Substitutions in a minibinder against a Knr4/Smi1-like protein

The target is a Knr4/Smi1-like domain-containing protein from Burkholderiales: MLFGHKEDFAIEAMVEPDLIPPSSVWGRTRIWCEGTPLGDYSKEHCGLPSEHLEELYRDLPTLWHKGFEGMSDADIFRYLDASLYGYRDGGEIDDDRNLMQSVQDGPKLGSFIFLTNWEEMFDREGKAFILCPDGKMVRIIVQSLDQLTYRSLTTSVVAVQMACESFSSWLKEESVRLSTNNRAPTHT

The starting binder: MSRRLTREEREEIRRALIKFVRENLEELKRNPDYRLKINGYDVALNFMRYEGEEFIIAILEVGDRLYYQIFKIEDGKAKVLSFGRVRKR

Here is the predicted structure of the unmutated complex.
């Protein structure tokens, strides 16, 4: 299933074909933005990040920090990467904060995390963050796998929210289908 | 120079901690000074409350550094919040 448009923003997902009801919903997910695939679309790295996508749907129009004003996307990435993960330009740095300050900063800055640490299928991607400076335009900042360069991908709040909504509706239908037999062959 | 985790070691430990914390969340809340061994490293898991929110903090010592990973507990689930490395004081 593809929710949205690969050249803009899309969620690609499938349920694993061998599930026998009653079952929880298991499947694969991959994100697309500007024709760029994000995530590992294989059965070895299954996941359906419904909670993260629901949070994204809800919070995206306000996903900005005034402290980013006047910063380039690369500078915003470097700030978030250092503050949340202790990295700068692919190198691990020592964190000069005490541990309690890291705990305090996490809720403020962690809302910008995109894909990273969501599910196993995103574990082998470059780090990414998501921003919405104006309630309409969305920027996704993706680090290269060698951690030396950054790429900004652009979409819209509408494109992301429509994809998330369609994915959520599809997942609800699949959850119902997999929770019980489809009106057992002898009963309806 | 002190021993440091390789990138691969750190990723393996990070993923193992995510799995363990999610599977054992209630035990970690009851035992706020929990200890385990992951890939040969001694890891301390500390449950704490701060400003009305709940956290699990994983710490391991390698050489002269402490590596940490912070989870926030929301709605009975652990979410990865941050991780990093500090000099041992």
């Amino acid at each position: 299933m593809l929710f949205g448009h690969k050249e803009d923003f899309a969620i690609e997902a499938m349920v694993e074909p061998d599930l026998i009801p009653p079952s929880s919903v298991w499947g694969r997910t991959r994100i697309w933005c500007e024709g760029t695939p994000l995530g590992d679309y294989s059965k070895e790295h299954c996941g359906l990040p419904s909670e993260h996508l629901e949070e994204l749907y809800r919070d995206l129009p306000t996903l900005w920090h005034k402290g980013f004003e006047g910063m380039s996307d690369a500078d915003i990435f470097r700030y978030l990467d250092a503050s949340l993960y202790g990295y700068r330009d692919g190198g691990e740095i020592d964190d000069d904060r005490n541990l309690m300050q890291s705990v305090q900063d996490g809720p403020k800055l962690g809302s910008f995390i995109f894909l990273t640490n969501w599910e196993e299928m995103f574990d082998r991607e470059g780090k990414a963050f998501i921003l919405c400076p104006d309630g309409k335009m969305v920027r996704i900042i993706v680090q290269s796998l060698d951690q030396l360069t950054y790429r900004s991908l652009t979409t819209s709040v509408v494109a992301v929210q429509m994809a998330c909504e369609s994915f959520s509706s599809w997942l609800k239908e699949e959850s119902v289908r997999l929770s019980t037999n489809n009106r057992a062959p002898t009963h309806t | 120079m002190s021993r440091r985790l390789t990138r691969e070691e750190r990723e393996e430990i990070r993923r193992a901690l995510i799995k363990f914390v999610r599977e054992n969340l209630e035990e970690l809340k009851r035992n706020p000074d929990y200890r385990l061994k992951i890939n040969g490293y001694d890891v301390a898991l500390n449950f704490m409350r701060y400003e009305g929110e709940e956290f699990i903090i994983a710490i391991l010592e390698v050489g002269d550094r402490l590596y940490y990973q912070i989870f926030k507990i929301e709605d009975g689930k652990a979410k990865v919040l941050s991780f990093g490395r500090v000099r041992k004081r």

All structures and binding outcomes here are predictions from modelled interfaces, not measurements.

1. Binder K19, in helix 1, has no steady target contact, and G84, in strand 5, only grazes target Y85. What do K19R and G84N do together? Predicted binding is much stronger, and this mutant becomes the running best. N84 hydrogen-bonds to the backbone of target A82 and S83 and rests against target D95, while binder R7 and R10 gain contacts nearby. R19 still has no steady partner, so the likelier contributor is the new amide, which can satisfy exposed backbone groups, though the substitutions are not tested apart.

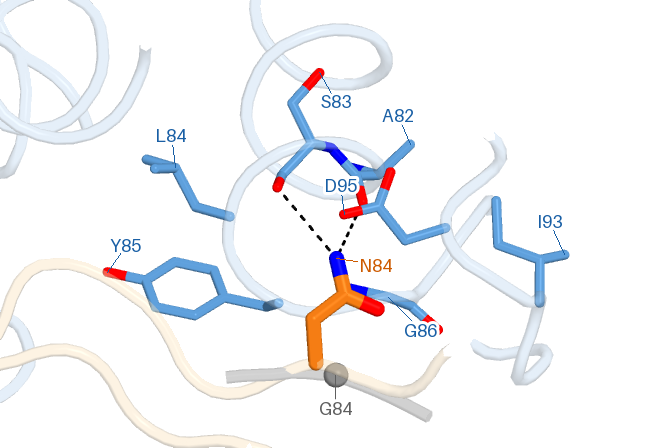
G84N near target A82, S83 and D95, with the old side chain gray, the new one orange and target residues blue. Here and below, any dashes link polar atoms that lie close in one sampled model; a bond that most other predictions lack is treated as absent in the text.

2. In binder strand 5, V80 touches target N117, L81 lies against target G106 and P107, and N84 bonds to the target backbone. How does V80T with L81Y and N84W fare? It is expected to be a much weaker binder than the running best. The pose shifts: Y81 extends to target G110, but T80 loses its contact and W84 only brushes target Y85. Losing the asparagine's hydrogen bonds is one plausible cause among several.

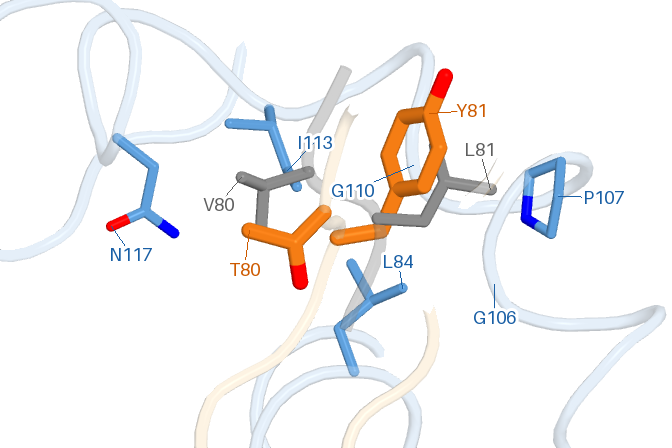
L81Y and V80T beside target G106, P107, G110 and N117.

3. Binder F55, in strand 3, covers target V103 and P107, V80 meets target N117, and R85 forms salt bridges with target E92 and D94. What follows from F55L, V80I and R85E? The combination is computed to be highly unfavorable, and no reliable complex emerges. A glutamate facing an acidic loop would be repelled, which makes R85E the chief suspect, although the other substitutions may contribute.

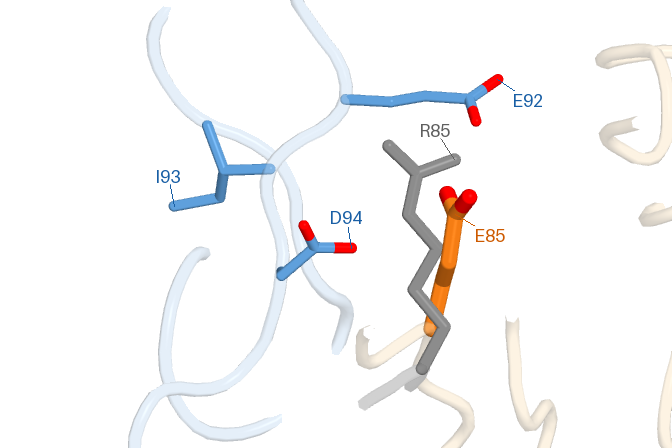
R85E laid onto the earlier design's pose, near target E92, I93 and D94.

4. Binder N84 bonds to the backbone of target A82 and S83. Can N84S, alone, do the same job? Predicted binding is far weaker, and the binder cannot be placed with confidence. Serine is polar but shorter, and probably cannot reproduce the amide's hydrogen bonds. This isolates the value of asparagine over serine here.

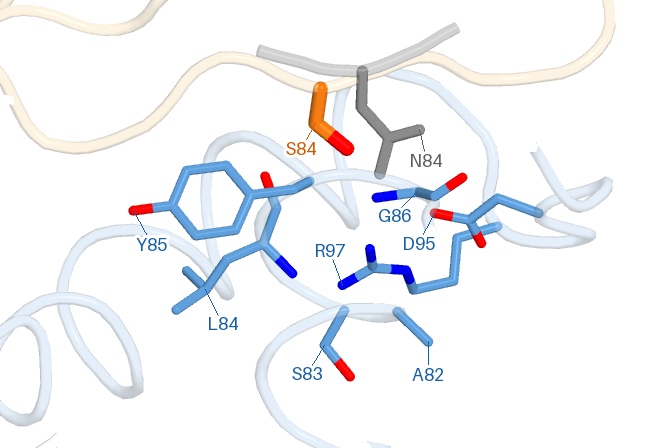
N84S near target A82, S83 and D95.

5. Binder R15, in helix 1, has no steady partner, while F83, in strand 5, shares a backbone hydrogen bond with target L84. What is the effect of R15Q with F83R? The pair is computed to be strongly unfavorable, leaving the binding mode uncertain. Arginine could make the same backbone bond, so the earlier contacts do not explain this. The phenyl ring may help hold the strand in position.

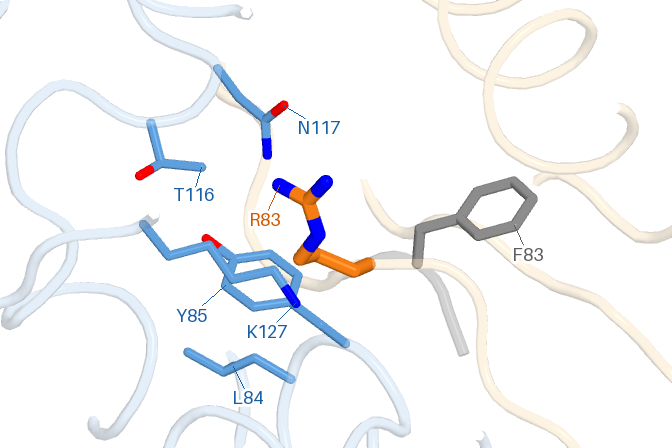
F83R laid onto the earlier design's pose, near target L84 and Y85.

6. Binder M48, in strand 2, rests on target M100. What happens with M48I? The mutant is expected to bind much more weakly. I48 has no steady target contact, and binder I59 loses touch with target L99, although binder I18 and R22 gain contacts elsewhere. Methionine's long, flexible chain probably reaches a hydrophobic surface that the shorter, branched isoleucine cannot.

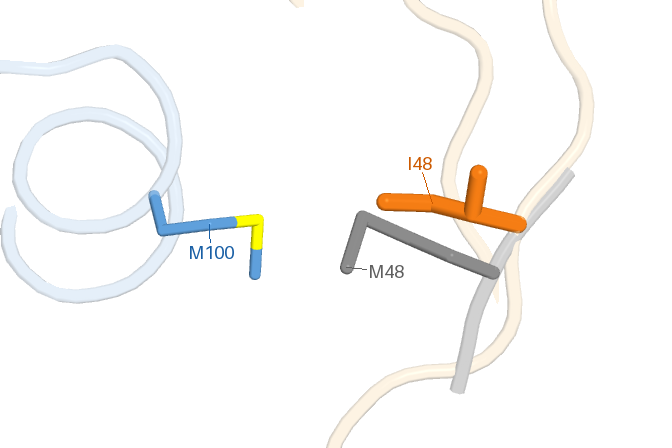
M48I beside target M100.

7. Binder R7, in helix 1, lies along target Y87 and hydrogen-bonds to the backbone of target G90, while L81 covers target G106 and P107. How do R7F and L81A compare with the running best? Predicted binding is much weaker, with no dependable placement on the target. Phenylalanine cannot donate the side-chain hydrogen bond, and alanine offers little surface to the target helix. Either loss could be responsible.

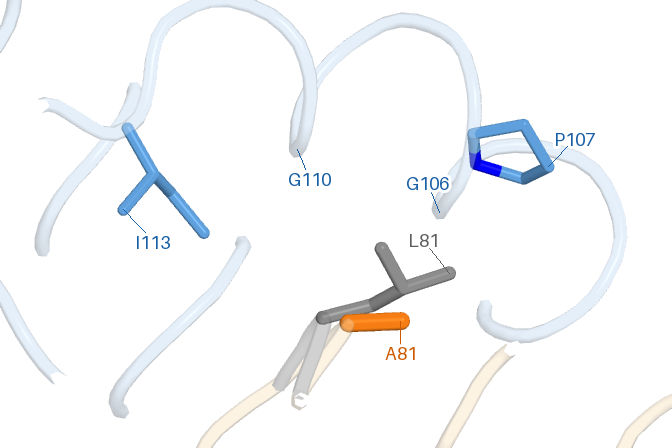
L81A laid onto the earlier design's pose, near target G106 and P107.

8. Binder K77, in strand 5, touches target E51 and forms a salt bridge with it. Does K77R make a difference? It is computed to be highly favorable and is carried forward in the new running best. R77 keeps the same contacts, and binder S82 loses a hydrogen bond to the backbone of target L84, so the contacts do not account for the gain. Arginine's broad guanidinium group may simply pair better with the carboxylate.

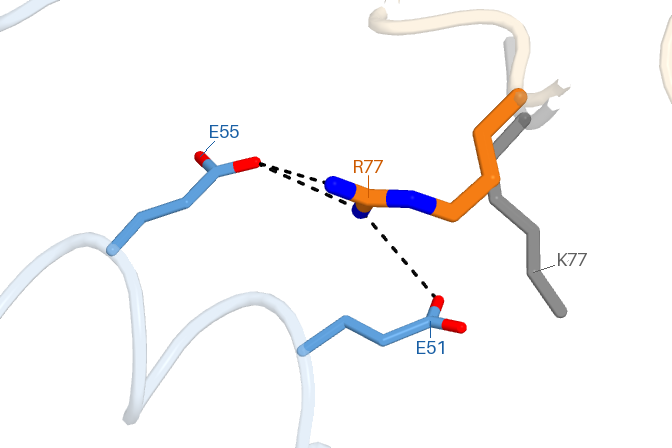
K77R beside target E51 and E55.

9. Binder R15 now sits near the like charge of target R124. Binder Y50, in strand 2, touches target M100 and hydrogen-bonds to Q104, while binder Y68, in strand 4, touches target L99 and bonds to D95 and S102. What do R15W, Y50K and Y68K yield? The result is expected to be a weaker binder. W15 spreads over target N117, E119, E120 and D123, and K68 forms a salt bridge with target D95 while still bonding to S102. However, K50 loses target Q104 and K68 loses target L99. The lost aromatic packing may outweigh the gains.

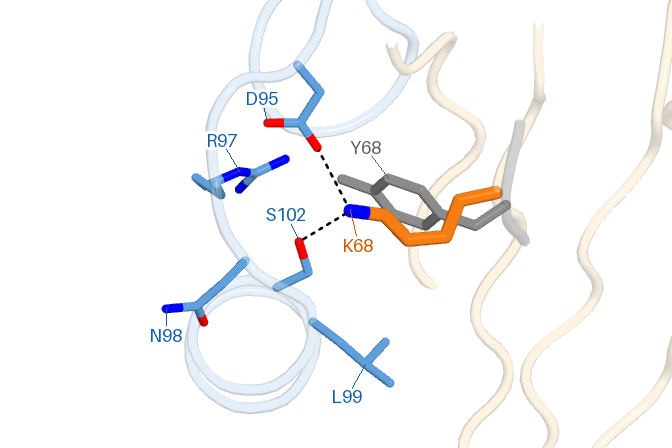
Y68K among target D95, L99 and S102.

10. Binder K79, in strand 5, forms a salt bridge with target E55, and F83 pairs with the backbone of target L84. What about K79E with F83W? Predicted binding is much weaker. W83 retains the backbone bond, but E79 puts a negative charge beside target E55. Turning attraction into repulsion is the simplest explanation, though the bulkier ring may also cost something.

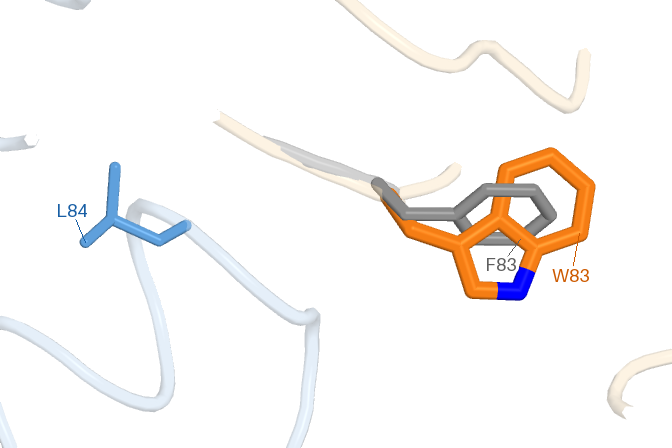
F83W beside target L84.

11. Along binder strand 5, V80 touches target N117, S82 touches target L84, and V86 only skims target D95 and R97. How do V80P, S82I and V86I fare together? They are computed to be favorable, and all three enter the running best. P80 keeps its contact, I82 reaches target S102 and G106 as well as L84, and I86 settles against target D95. Binder R19 also gains a salt bridge with target E120. Fuller nonpolar packing probably helps, but no single substitution can be credited.

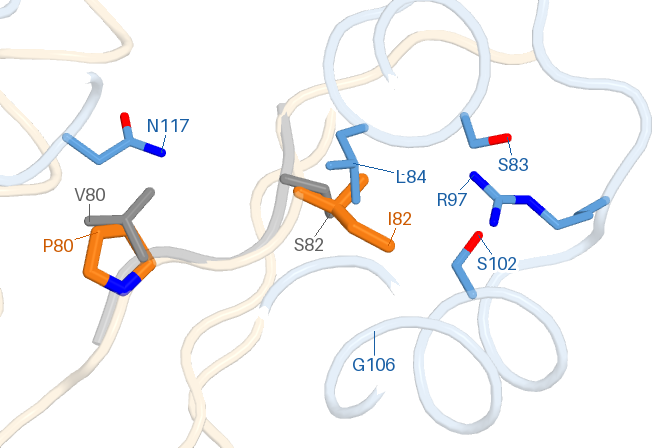
S82I and V80P near target L84, S102, G106 and N117.

12. Binder R10, in helix 1, bonds to the backbone of target Y85, touches Y87 and forms a salt bridge with E92. Binder R19 pairs with target E120, and binder R85 with target E92 and D94. What comes of R10G, R19Y and R85Q? Predicted binding is weaker. G10 and Y19 make no steady contacts, while Q85 keeps the backbone bond to target D95 and adds one to the backbone of target I93. Binder R4 takes up salt bridges with target E92 and D94, perhaps cushioning the loss of positive charge against this acidic surface.

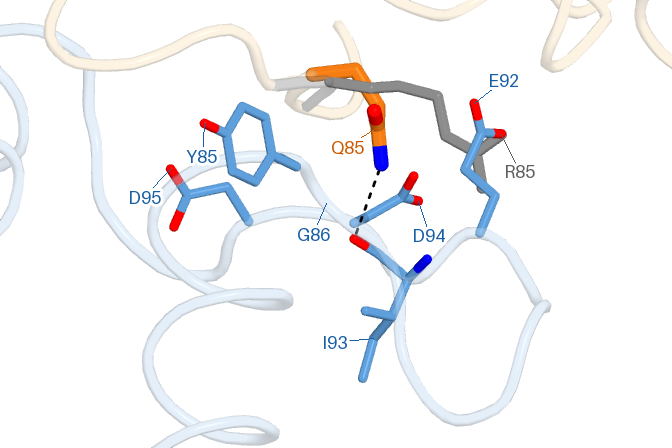
R85Q near target E92, I93, D94 and D95.

13. Binder P80 touches target N117, and F83 bonds to the backbone of target L84. Where do P80I and F83Y lead? This mutant is expected to bind more weakly than the running best. Both positions keep their contacts, so the local picture explains little. Further off, binder R10 loses its salt bridge with target E92 and binder E11 its bond to target Y87, suggesting a small change in how helix 1 sits.

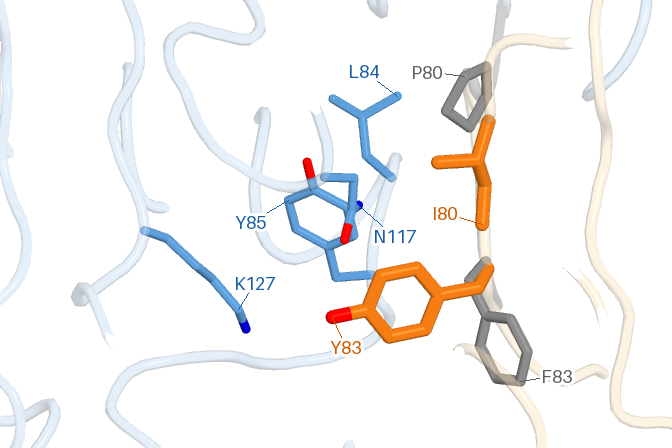
F83Y and P80I near target L84, Y85 and N117.

14. Binder Y68 hydrogen-bonds to target D95 and S102, I82 nestles among target L84, S102 and G106, and N84 bonds to target A82, S83 and D95. What is the result of Y68F, I82G and N84F? The set is computed to be very unfavorable, and no trustworthy pose is found. Both phenylalanines lack the polar groups that made those bonds, and glycine removes the packing at 82. The damage cannot be divided among them, but it fits the earlier losses on replacing N84.

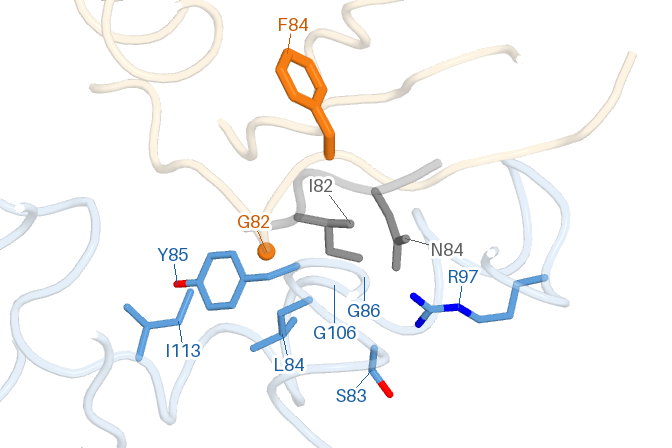
N84F and I82G laid onto the earlier design's pose, near target S83, L84, Y85 and G106.

15. Binder R10 engages target Y85, Y87 and E92, while Y50 covers target M100, V103 and Q104. How do the nonpolar substitutions R10M and Y50L perform? Predicted binding is weaker. M10 hardly reaches target Y87, and L50 retains only target M100. Both sites probably reward a side chain that combines packing with hydrogen bonding, which neither replacement does here.

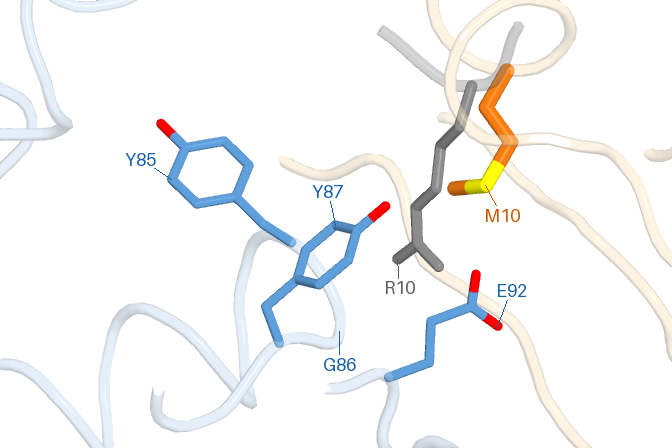
R10M near target Y85, Y87 and E92.

16. Binder L81 lies against target G106 and P107. What does L81F do alone? It is expected to give a much weaker binder. F81 touches the same residues, while binder R14 loses its salt bridge with target D123. The contacts leave the size of the drop unexplained, but a rigid ring may fit this helix surface poorly. Mutants carrying tyrosine or alanine here also lose, consistent with a preference for leucine's size.

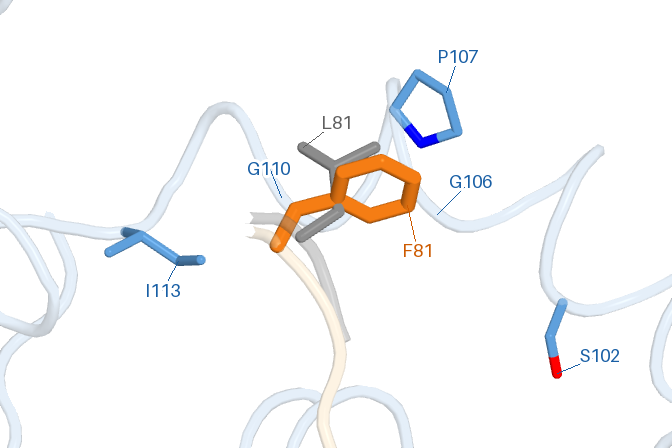
L81F beside target G106, P107 and G110.

The overall best is mutant 11, which carries K19R, K77R, V80P, S82I, G84N and V86I and is predicted to bind much more strongly than the starting design: MSRRLTREEREEIRRALIRFVRENLEELKRNPDYRLKINGYDVALNFMRYEGEEFIIAILEVGDRLYYQIFKIEDGRAKPLIFNRIRKR

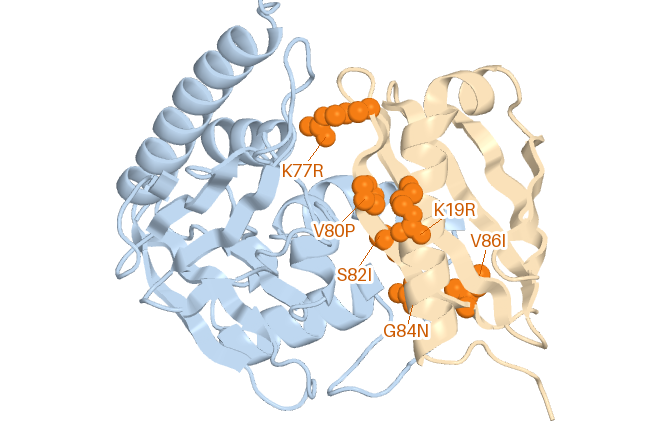
The final complex, with the target pale blue, the binder pale orange and side chains that differ from the start as orange spheres.

The predictions favor an interface built around binder strand 5, with backbone hydrogen bonds from positions 83 and 85 to target L84 and D95. Between them, position 84 wants asparagine, whose amide bonds to target A82, S83 and D95. Against the target helical surface from L99 to P107, they favor methionine at 48 and leucine at 81, each supported by a single substitution. Tyrosines at 50 and 68, phenylalanine at 83, proline at 80 and isoleucines at 82 and 86 are supported only by combined changes.

Around this core, the predictions favor positive side chains facing the target's acidic residues: arginine at 77 for target E51, lysine at 79 for target E55, and arginines at 10 and 85 for the loop carrying target E92 and D94. They disfavor mutants that put glutamate opposite those acids, replace hydrogen-bonding side chains with nonpolar ones, shorten the reach at 48, or put aromatic rings at 81 or 84.